# Substitutions in a nanobody against an HMA domain

A lone proline sits in the loop between a helix and a strand of the target, an HMA domain-containing protein from Pseudomonadota, and the starting nanobody lay against it. All structures here were computed, and each verdict on binding is a prediction from a modelled interface, not a measurement.

Target: MASATIKVEGMTCGGCVKSIENAIQEQPGVQQVTASLNEGTVAVDFDTNVIQQTAIEQAIEKAGFDITA

Starting nanobody, numbered sequentially along the chain: QVQLQESGGGLVQPGGSLRLSCAASGDFDSINHMGWYRQAPGHQRELVAVKARHSTAYYTESVKGRFTISRDNARKMVYLQMNSLKPEDTAVYYCNARQWDREGGTLRATDYWGQGTQVTVSS

Predicted structure:
Amino acid sequence: MASATIKVEGMTCGGCVKSIENAIQEQPGVQQVTASLNEGTVAVDFDTNVIQQTAIEQAIEKAGFDITA
Amino acid sequence: QVQLQESGGGLVQPGGSLRLSCAASGDFDSINHMGWYRQAPGHQRELVAVKARHSTAYYTESVKGRFTISRDNARKMVYLQMNSLKPEDTAVYYCNARQWDREGGTLRATDYWGQGTQVTVSS
Repeated sequence: MASATIKVEGMTCGGCVKSIENAIQEQPGVQQVTASLNEGTVAVDFDTNVIQQTAIEQAIEKAGFDITA
Repeated sequence: QVQLQESGGGLVQPGGSLRLSCAASGDFDSINHMGWYRQAPGHQRELVAVKARHSTAYYTESVKGRFTISRDNARKMVYLQMNSLKPEDTAVYYCNARQWDREGGTLRATDYWGQGTQVTVSS
């Protein structure tokens, strides 16, 4: 089990948060999702035997949001 | 709460087929995702397939094109059709159900597991 905090560009409203949350919820192996609109971040807990952080980031990008490096 | 019961495992020759079934009981309406995991002796449990209520099925690469997950929500069943079975598919297969709950600003998943059903592919 690992944790990551992902900085997401363009997460500026509740609708954006919901879209990002839905995209992450569809991924296998994710156990917790905490979005912070104020910080523009999404914290995730996930099982590295099932999924890697890059797949979670790709799901966010497919939902229409950029990831800040 | 949700309880899961697998069936359909067994011994099969390489190239053969099996269909696993998983019956769910309890609060099925709260379940967002159902799927199958497997664990071979000495290995960690790995995802095989998962099907959300409203999304396409996801499969791990080693089973794509050979396995098909399906759900019957009215009967509270999930199935795994396994074709072209290989010796490396030998494992205990576990049915999984996943519920998402919001607690404040956090979404948290709860996983429910069956007891497992043995699938053995022997030469």

The binder's L47 and Y58 covered that proline, P28. In CDR3, L107 and A109 paired backbone to backbone with target strand residues V33 and Q31. Binder W100 rested against target Q25, V30, Q31 and V33, while R102 formed a salt bridge with target E21.

## Mutant 1: H33D, H54L, G105T

It would seem that H to D at position 33, H to L at 54 and G to T at 105 raised predicted affinity. In CDR1, D33 gave up a hydrogen bond to the target's Q25 backbone and sat near the like charge of E26. L54 made no steady contact and T105 only grazed the target, but binder S55 gained a hydrogen bond to target E26. These mixed contacts do not clearly explain the gain. All three substitutions entered the parent sequence, the base for subsequent mutants.

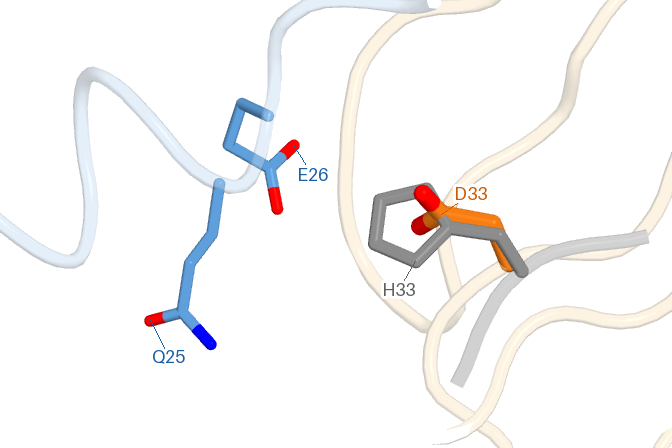
H to D at position 33 near target Q25 and E26, with the old side chain gray, the new orange and target residues blue. Only one of the repeated predictions is pictured each time, with dashes for its possible hydrogen bonds; a bond that most other predictions lack is treated as absent in the text.

## Mutant 2: W100Y, A109V, D111R

W to Y at position 100, A to V at 109 and D to R at 111 likely made a far looser binder, by prediction. No reliable pose emerged. Tyrosine may not fill tryptophan's broad footprint, and the other two substitutions enlarged residues contacting target Q31, so blame cannot be assigned.

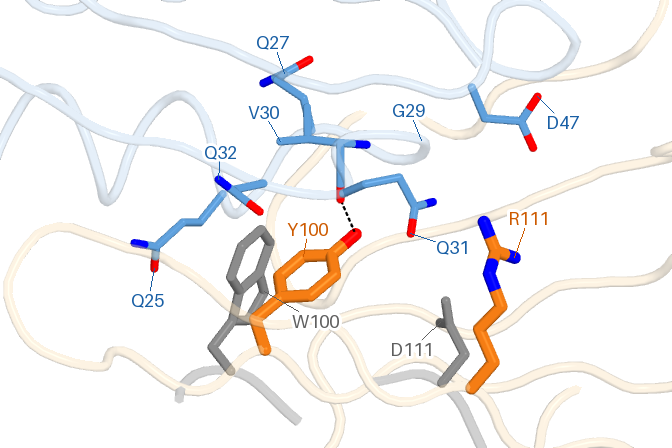
W to Y at position 100 and D to R at 111, near target Q25, V30 and Q31.

## Mutant 3: S55Y, R102D, R108N

Judged against the parent sequence, S to Y at position 55, R to D at 102 and R to N at 108 gave a far weaker predicted hold. The old residues had engaged target E26, E21 and Q32, respectively. The mutant could not be placed confidently, but turning a salt bridge into a pair of acids plausibly contributed.

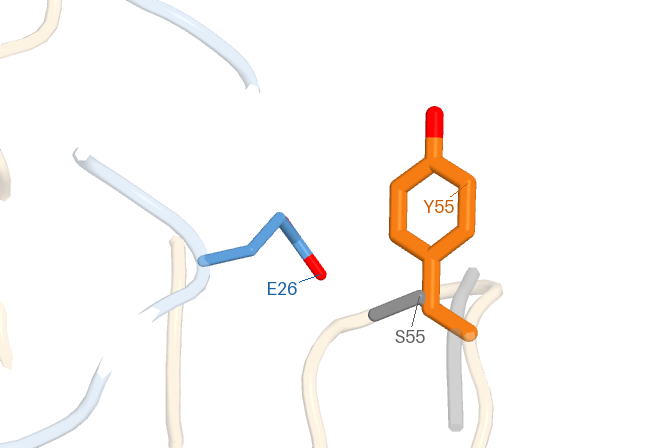
S to Y at position 55 near target E26, overlaid on the earlier pose.

## Mutant 4: A109R

On a quick pass, A to R at position 109 seemed to hurt predicted binding badly. Arginine kept the backbone pairing with target Q31 and added hydrogen bonds to Q31 and the V30 backbone. However, binder R98 lost its own bond to that backbone, and S55 lost target E26. The long newcomer may have competed with R98.

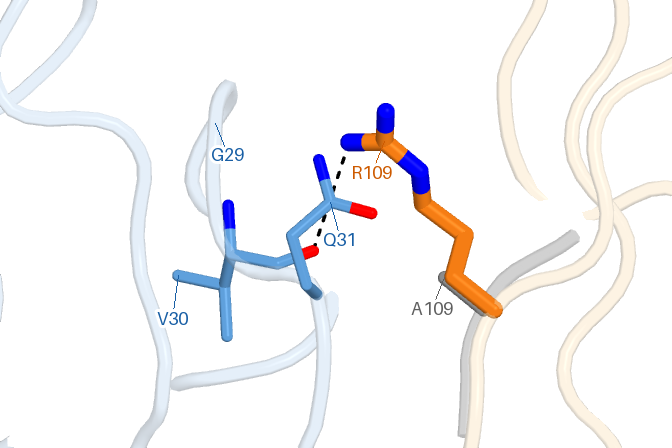
A to R at position 109 beside target G29, V30 and Q31.

## Mutant 5: R98A, T106A, A109Q

R to A at position 98, T to A at 106 and A to Q at 109 appeared to leave predicted affinity far lower. The pose was uncertain, but alanine side chains cannot supply the hydrogen bonds that R98 made to the target's V30 backbone and T106 made to target T34.

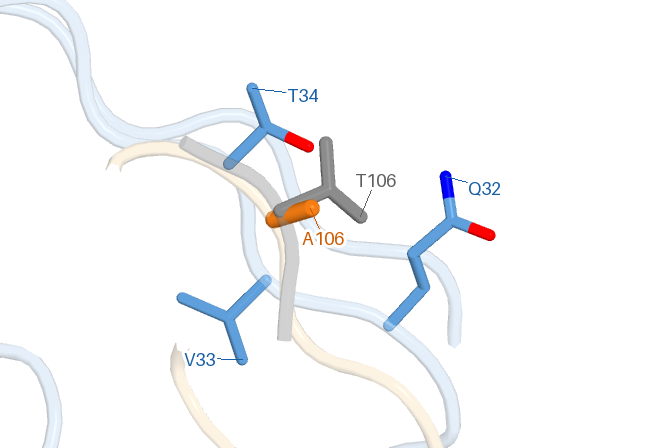
T to A at position 106 near target Q32, V33 and T34, overlaid on the earlier pose.

## Mutant 6: Y58R, T106P, L107G

Y to R at position 58, T to P at 106 and L to G at 107 were predicted to make a much looser binder, with no dependable pose. They removed the ring on target P28 and the leucine against target E21 and Q25. Proline followed by glycine also suits strand pairing poorly, which may have compounded the loss.

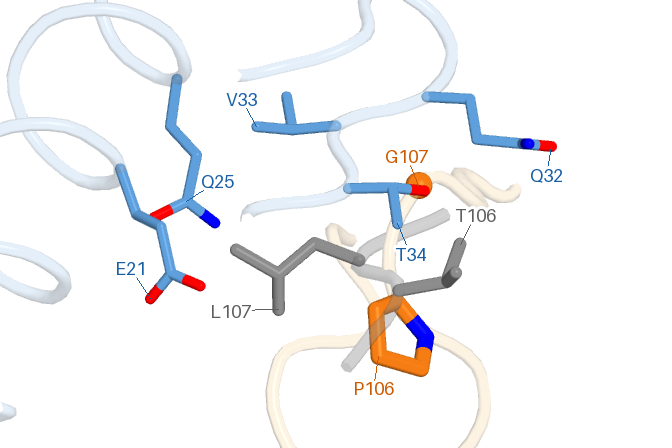
L to G at position 107 and T to P at 106 near target E21, Q25 and V33, overlaid on the earlier pose.

## Mutant 7: R98A, L107A, A109Q

With R to A at position 98, L to A at 107 and A to Q at 109, the modelled hold was far looser than the parent sequence's. No trustworthy complex resulted. Alanine could in principle keep the backbone bond to target V33, but would offer little of leucine's packing, and R98's bond was again removed.

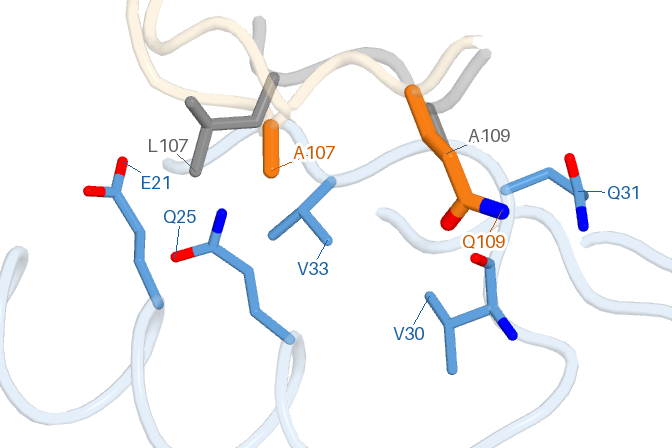
L to A at position 107 and A to Q at 109 near target Q25, Q31 and V33, overlaid on the earlier pose.

## Mutant 8: D111H

At a glance, D to H at position 111 seemed to help predicted binding. Histidine kept aspartate's hydrogen bond to target Q31. Meanwhile, binder R98 gained bonds to the target backbone at Q25 and Q27, and binder D33 no longer sat close to target E26. Removing an acid may have freed R98 to engage the target's carbonyls. H111 joined the parent sequence.

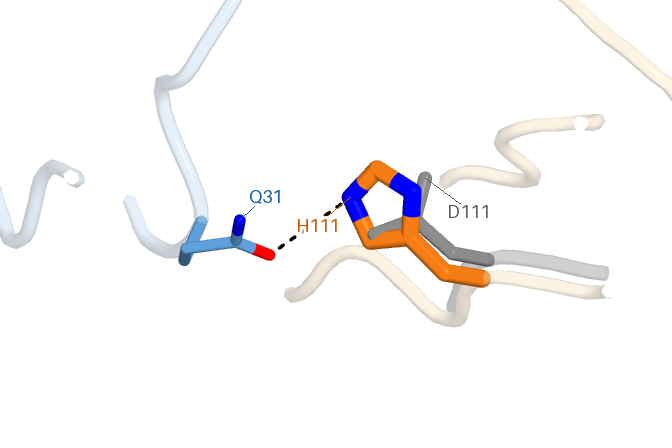
D to H at position 111 beside target Q31.

## Mutant 9: A52S, T56I, A109R

It would seem that A to S at position 52, T to I at 56 and A to R at 109 lowered predicted affinity. Neither CDR2 position made steady contact before or after. R109 reached the target backbone at Q25, P28 and V30, but binder R98 traded its Q25 and Q27 bonds for one to P28, and binder L47 slipped off that proline. Again, the arginines apparently competed.

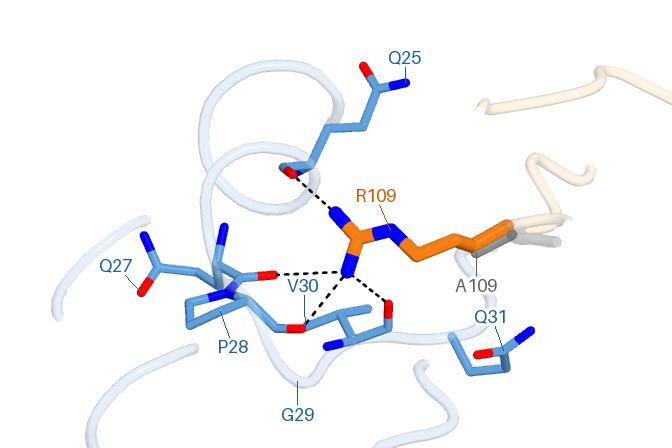
A to R at position 109 near target Q25, P28, V30 and Q31.

## Mutant 10: A52S, R53K, S55G

A to S at position 52, R to K at 53 and S to G at 55 likely made a tighter binder, as modelled. Where alanine had no steady contact, S52 hydrogen-bonded to target E26, a natural partner for a hydroxyl. Positions 53 and 55 had no steady contact in either design, the earlier S55 bond having lapsed. The new bond is a plausible cause, though S52 had not formed it in mutant 9 and was never tested alone. All three substitutions were carried forward.

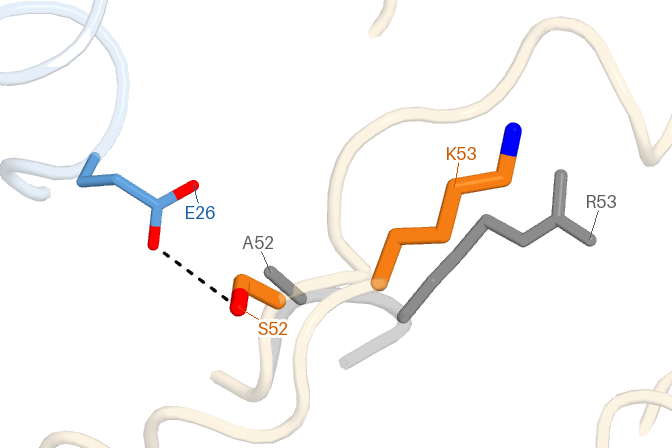
A to S at position 52 and R to K at 53, with target E26.

## Mutant 11: T56I, A57I, A109R

Against the new parent sequence, T to I at position 56, A to I at 57 and A to R at 109 gave a far looser predicted hold. I56 pressed against target E26, which threonine had only brushed, while I57 found no steady partner. R109 again bonded to the target backbone, but binder Q44, L47 and R98 lost target N49, P28 and Q25, respectively.

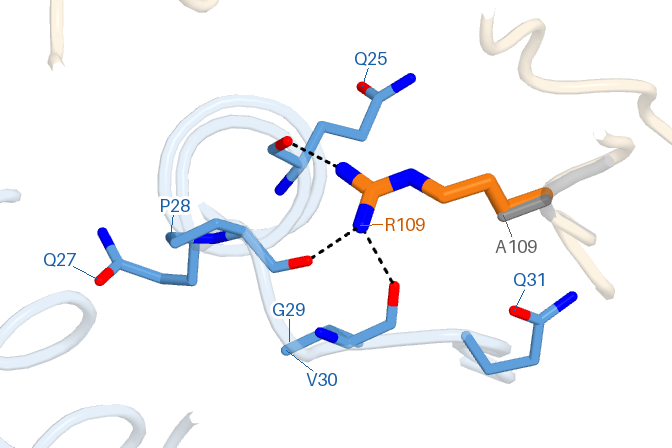
A to R at position 109 beside target Q25 and Q27 through Q31.

## Mutant 12: F28Y, T56I, D101E

In brief, F to Y at position 28, T to I at 56 and D to E at 101 seemed neutral for predicted binding. Binder positions 28 and 101 still lacked steady contacts, and I56, like threonine, only skimmed target E26. The binder's V50 gained packing against target P28 without evident benefit, so the parent sequence stayed.

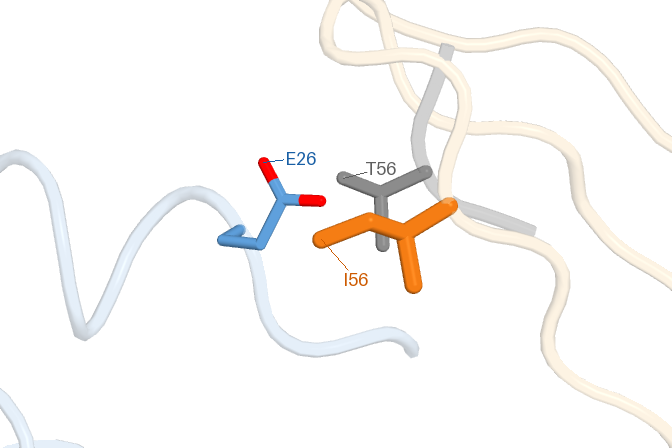
T to I at position 56 near target E26.

## Mutant 13: Y58H, R98Q, H111Y

Y to H at position 58, R to Q at 98 and H to Y at 111 appeared to leave computed affinity far lower, and the pose unresolved. Glutamine, shorter and neutral, probably could not reproduce R98's bonds to target Q25, Q27 and V30. The residues contacting target P28 and Q31 changed too, so the cause was not isolated.

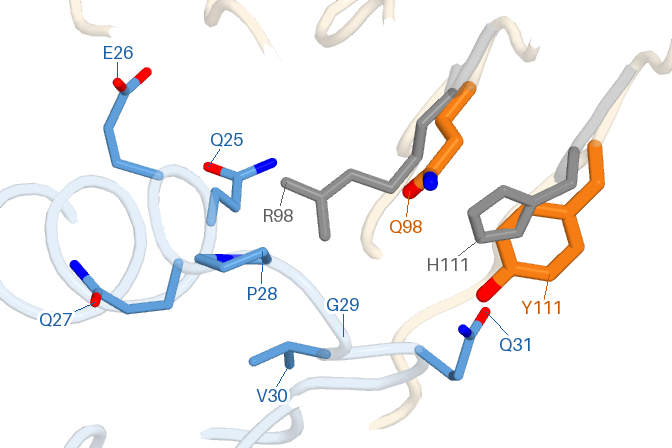
R to Q at position 98 and H to Y at 111 near target Q25 through Q31, overlaid on the earlier pose.

## Mutant 14: A109R

A to R at position 109, alone on the updated parent sequence, was predicted to make a far looser binder. R109 added bonds to the target backbone at Q25, P28 and V30, yet binder Q44, L47 and R98 suffered the same losses as in mutant 11. Arginine therefore sufficed without the isoleucines. Its bulk may have shifted the binder at a cost its extra bonds could not repay.

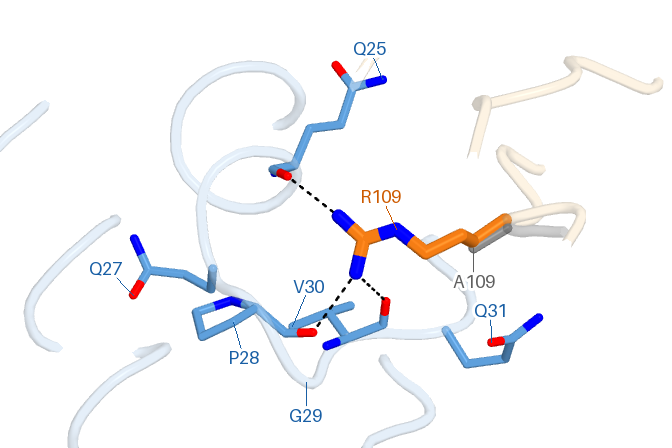
A to R at position 109 among target Q25, P28, V30 and Q31.

## Mutant 15: R108P

Judged against the parent sequence, R to P at position 108 left the predicted hold far weaker, with no credible pose. Arginine had hydrogen-bonded to target Q32. Proline cannot do that, and its ring may also have distorted the backbone between the binder's strand-pairing residues, L107 and A109.

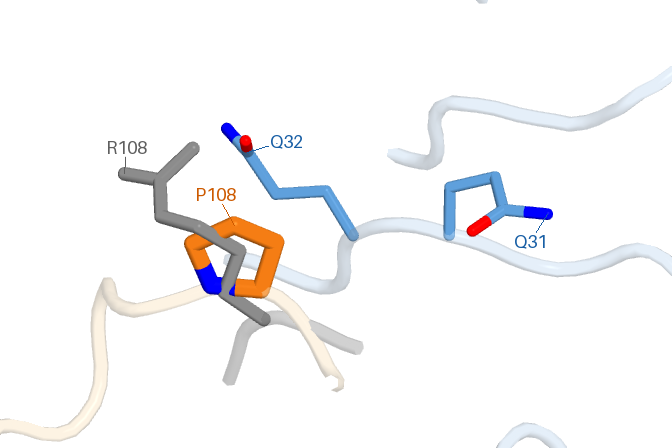
R to P at position 108 near target Q31 and Q32, overlaid on the earlier pose.

## Mutant 16: T106Y

On a quick pass, T to Y at position 106 seemed to hurt predicted binding. Tyrosine lay against target Q32 and T34 but lost threonine's hydrogen bond to T34. A new bond from binder W100 to the target's Q25 backbone did not compensate. Threonine probably fits better because it favors strands and holds its hydroxyl close to the backbone.

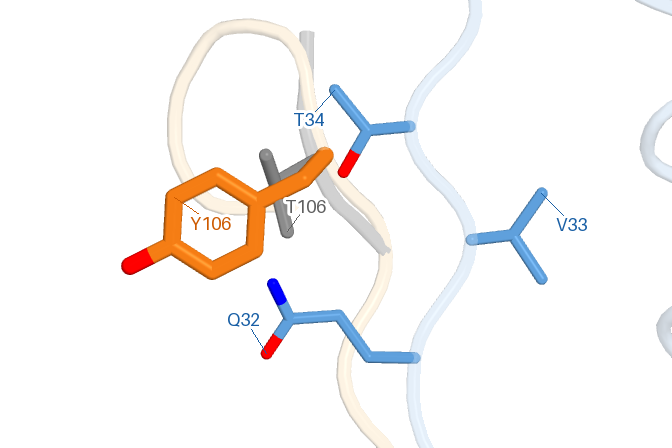
T to Y at position 106 beside target Q32, V33 and T34.

## Mutant 17: R98Q, T105G, T106P

It would seem that R to Q at position 98, T to G at 105 and T to P at 106 left predicted affinity far lower. No pose could be trusted. T105 had hardly touched the target, so the likelier causes were losing R98's bonds to the target backbone and T106's bond to target T34.

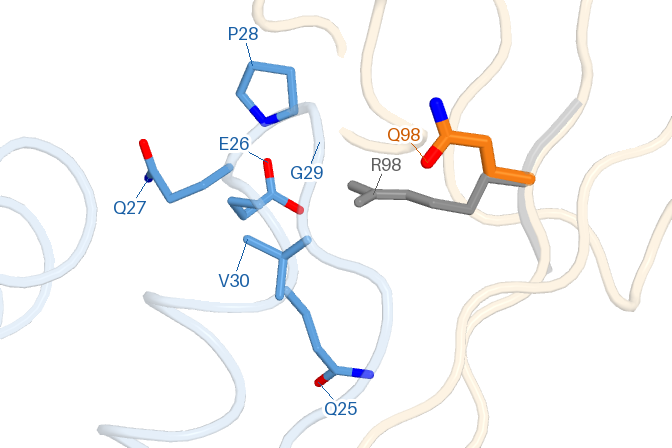
R to Q at position 98 near target Q25 through V30, overlaid on the earlier pose.

## What the target wants from a binder

Mutant 10 was the best design overall, with far better predicted binding than the start. It carried D33, S52, K53, L54, G55, T105 and H111.

Final sequence: QVQLQESGGGLVQPGGSLRLSCAASGDFDSINDMGWYRQAPGHQRELVAVKSKLGTAYYTESVKGRFTISRDNARKMVYLQMNSLKPEDTAVYYCNARQWDREGTTLRATHYWGQGTQVTVSS

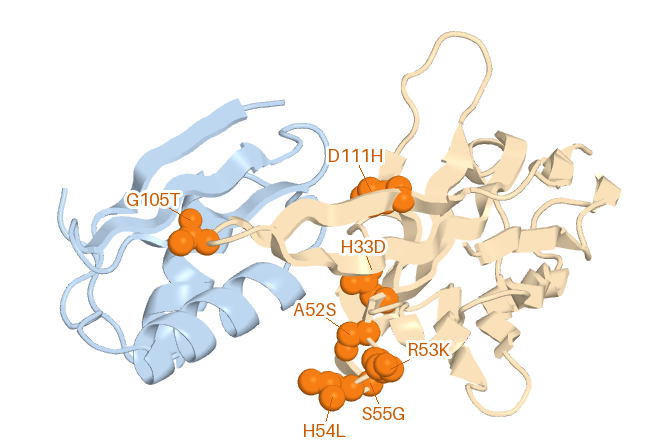
The final complex, with the target pale blue, the binder pale orange and side chains that differ from the start as orange spheres.

The predictions favor a CDR3 that pairs with the target strand from Q31 to T34, with a short hydroxyl side chain at binder position 106, leucine's packing at 107, a hydrogen-bonding residue at 108 and a small alanine at 109. They also favor arginine at 98 to reach the target backbone, and histidine over aspartate at 111. Every mutant lacking R98 fared far worse, although each carried other substitutions.

Around this core, the best model kept a broad aromatic at 100, a positive charge at 102 opposite target E21, and a serine at 52 bonded to target E26. Binder L47 and Y58 covered target P28, and Q44 bonded to target N49. None of these was tested singly.

The predictions argue against proline in the pairing segment, tyrosine at 106 and arginine at 109, where added hydrogen bonds repeatedly came at the expense of contacts the binder already had.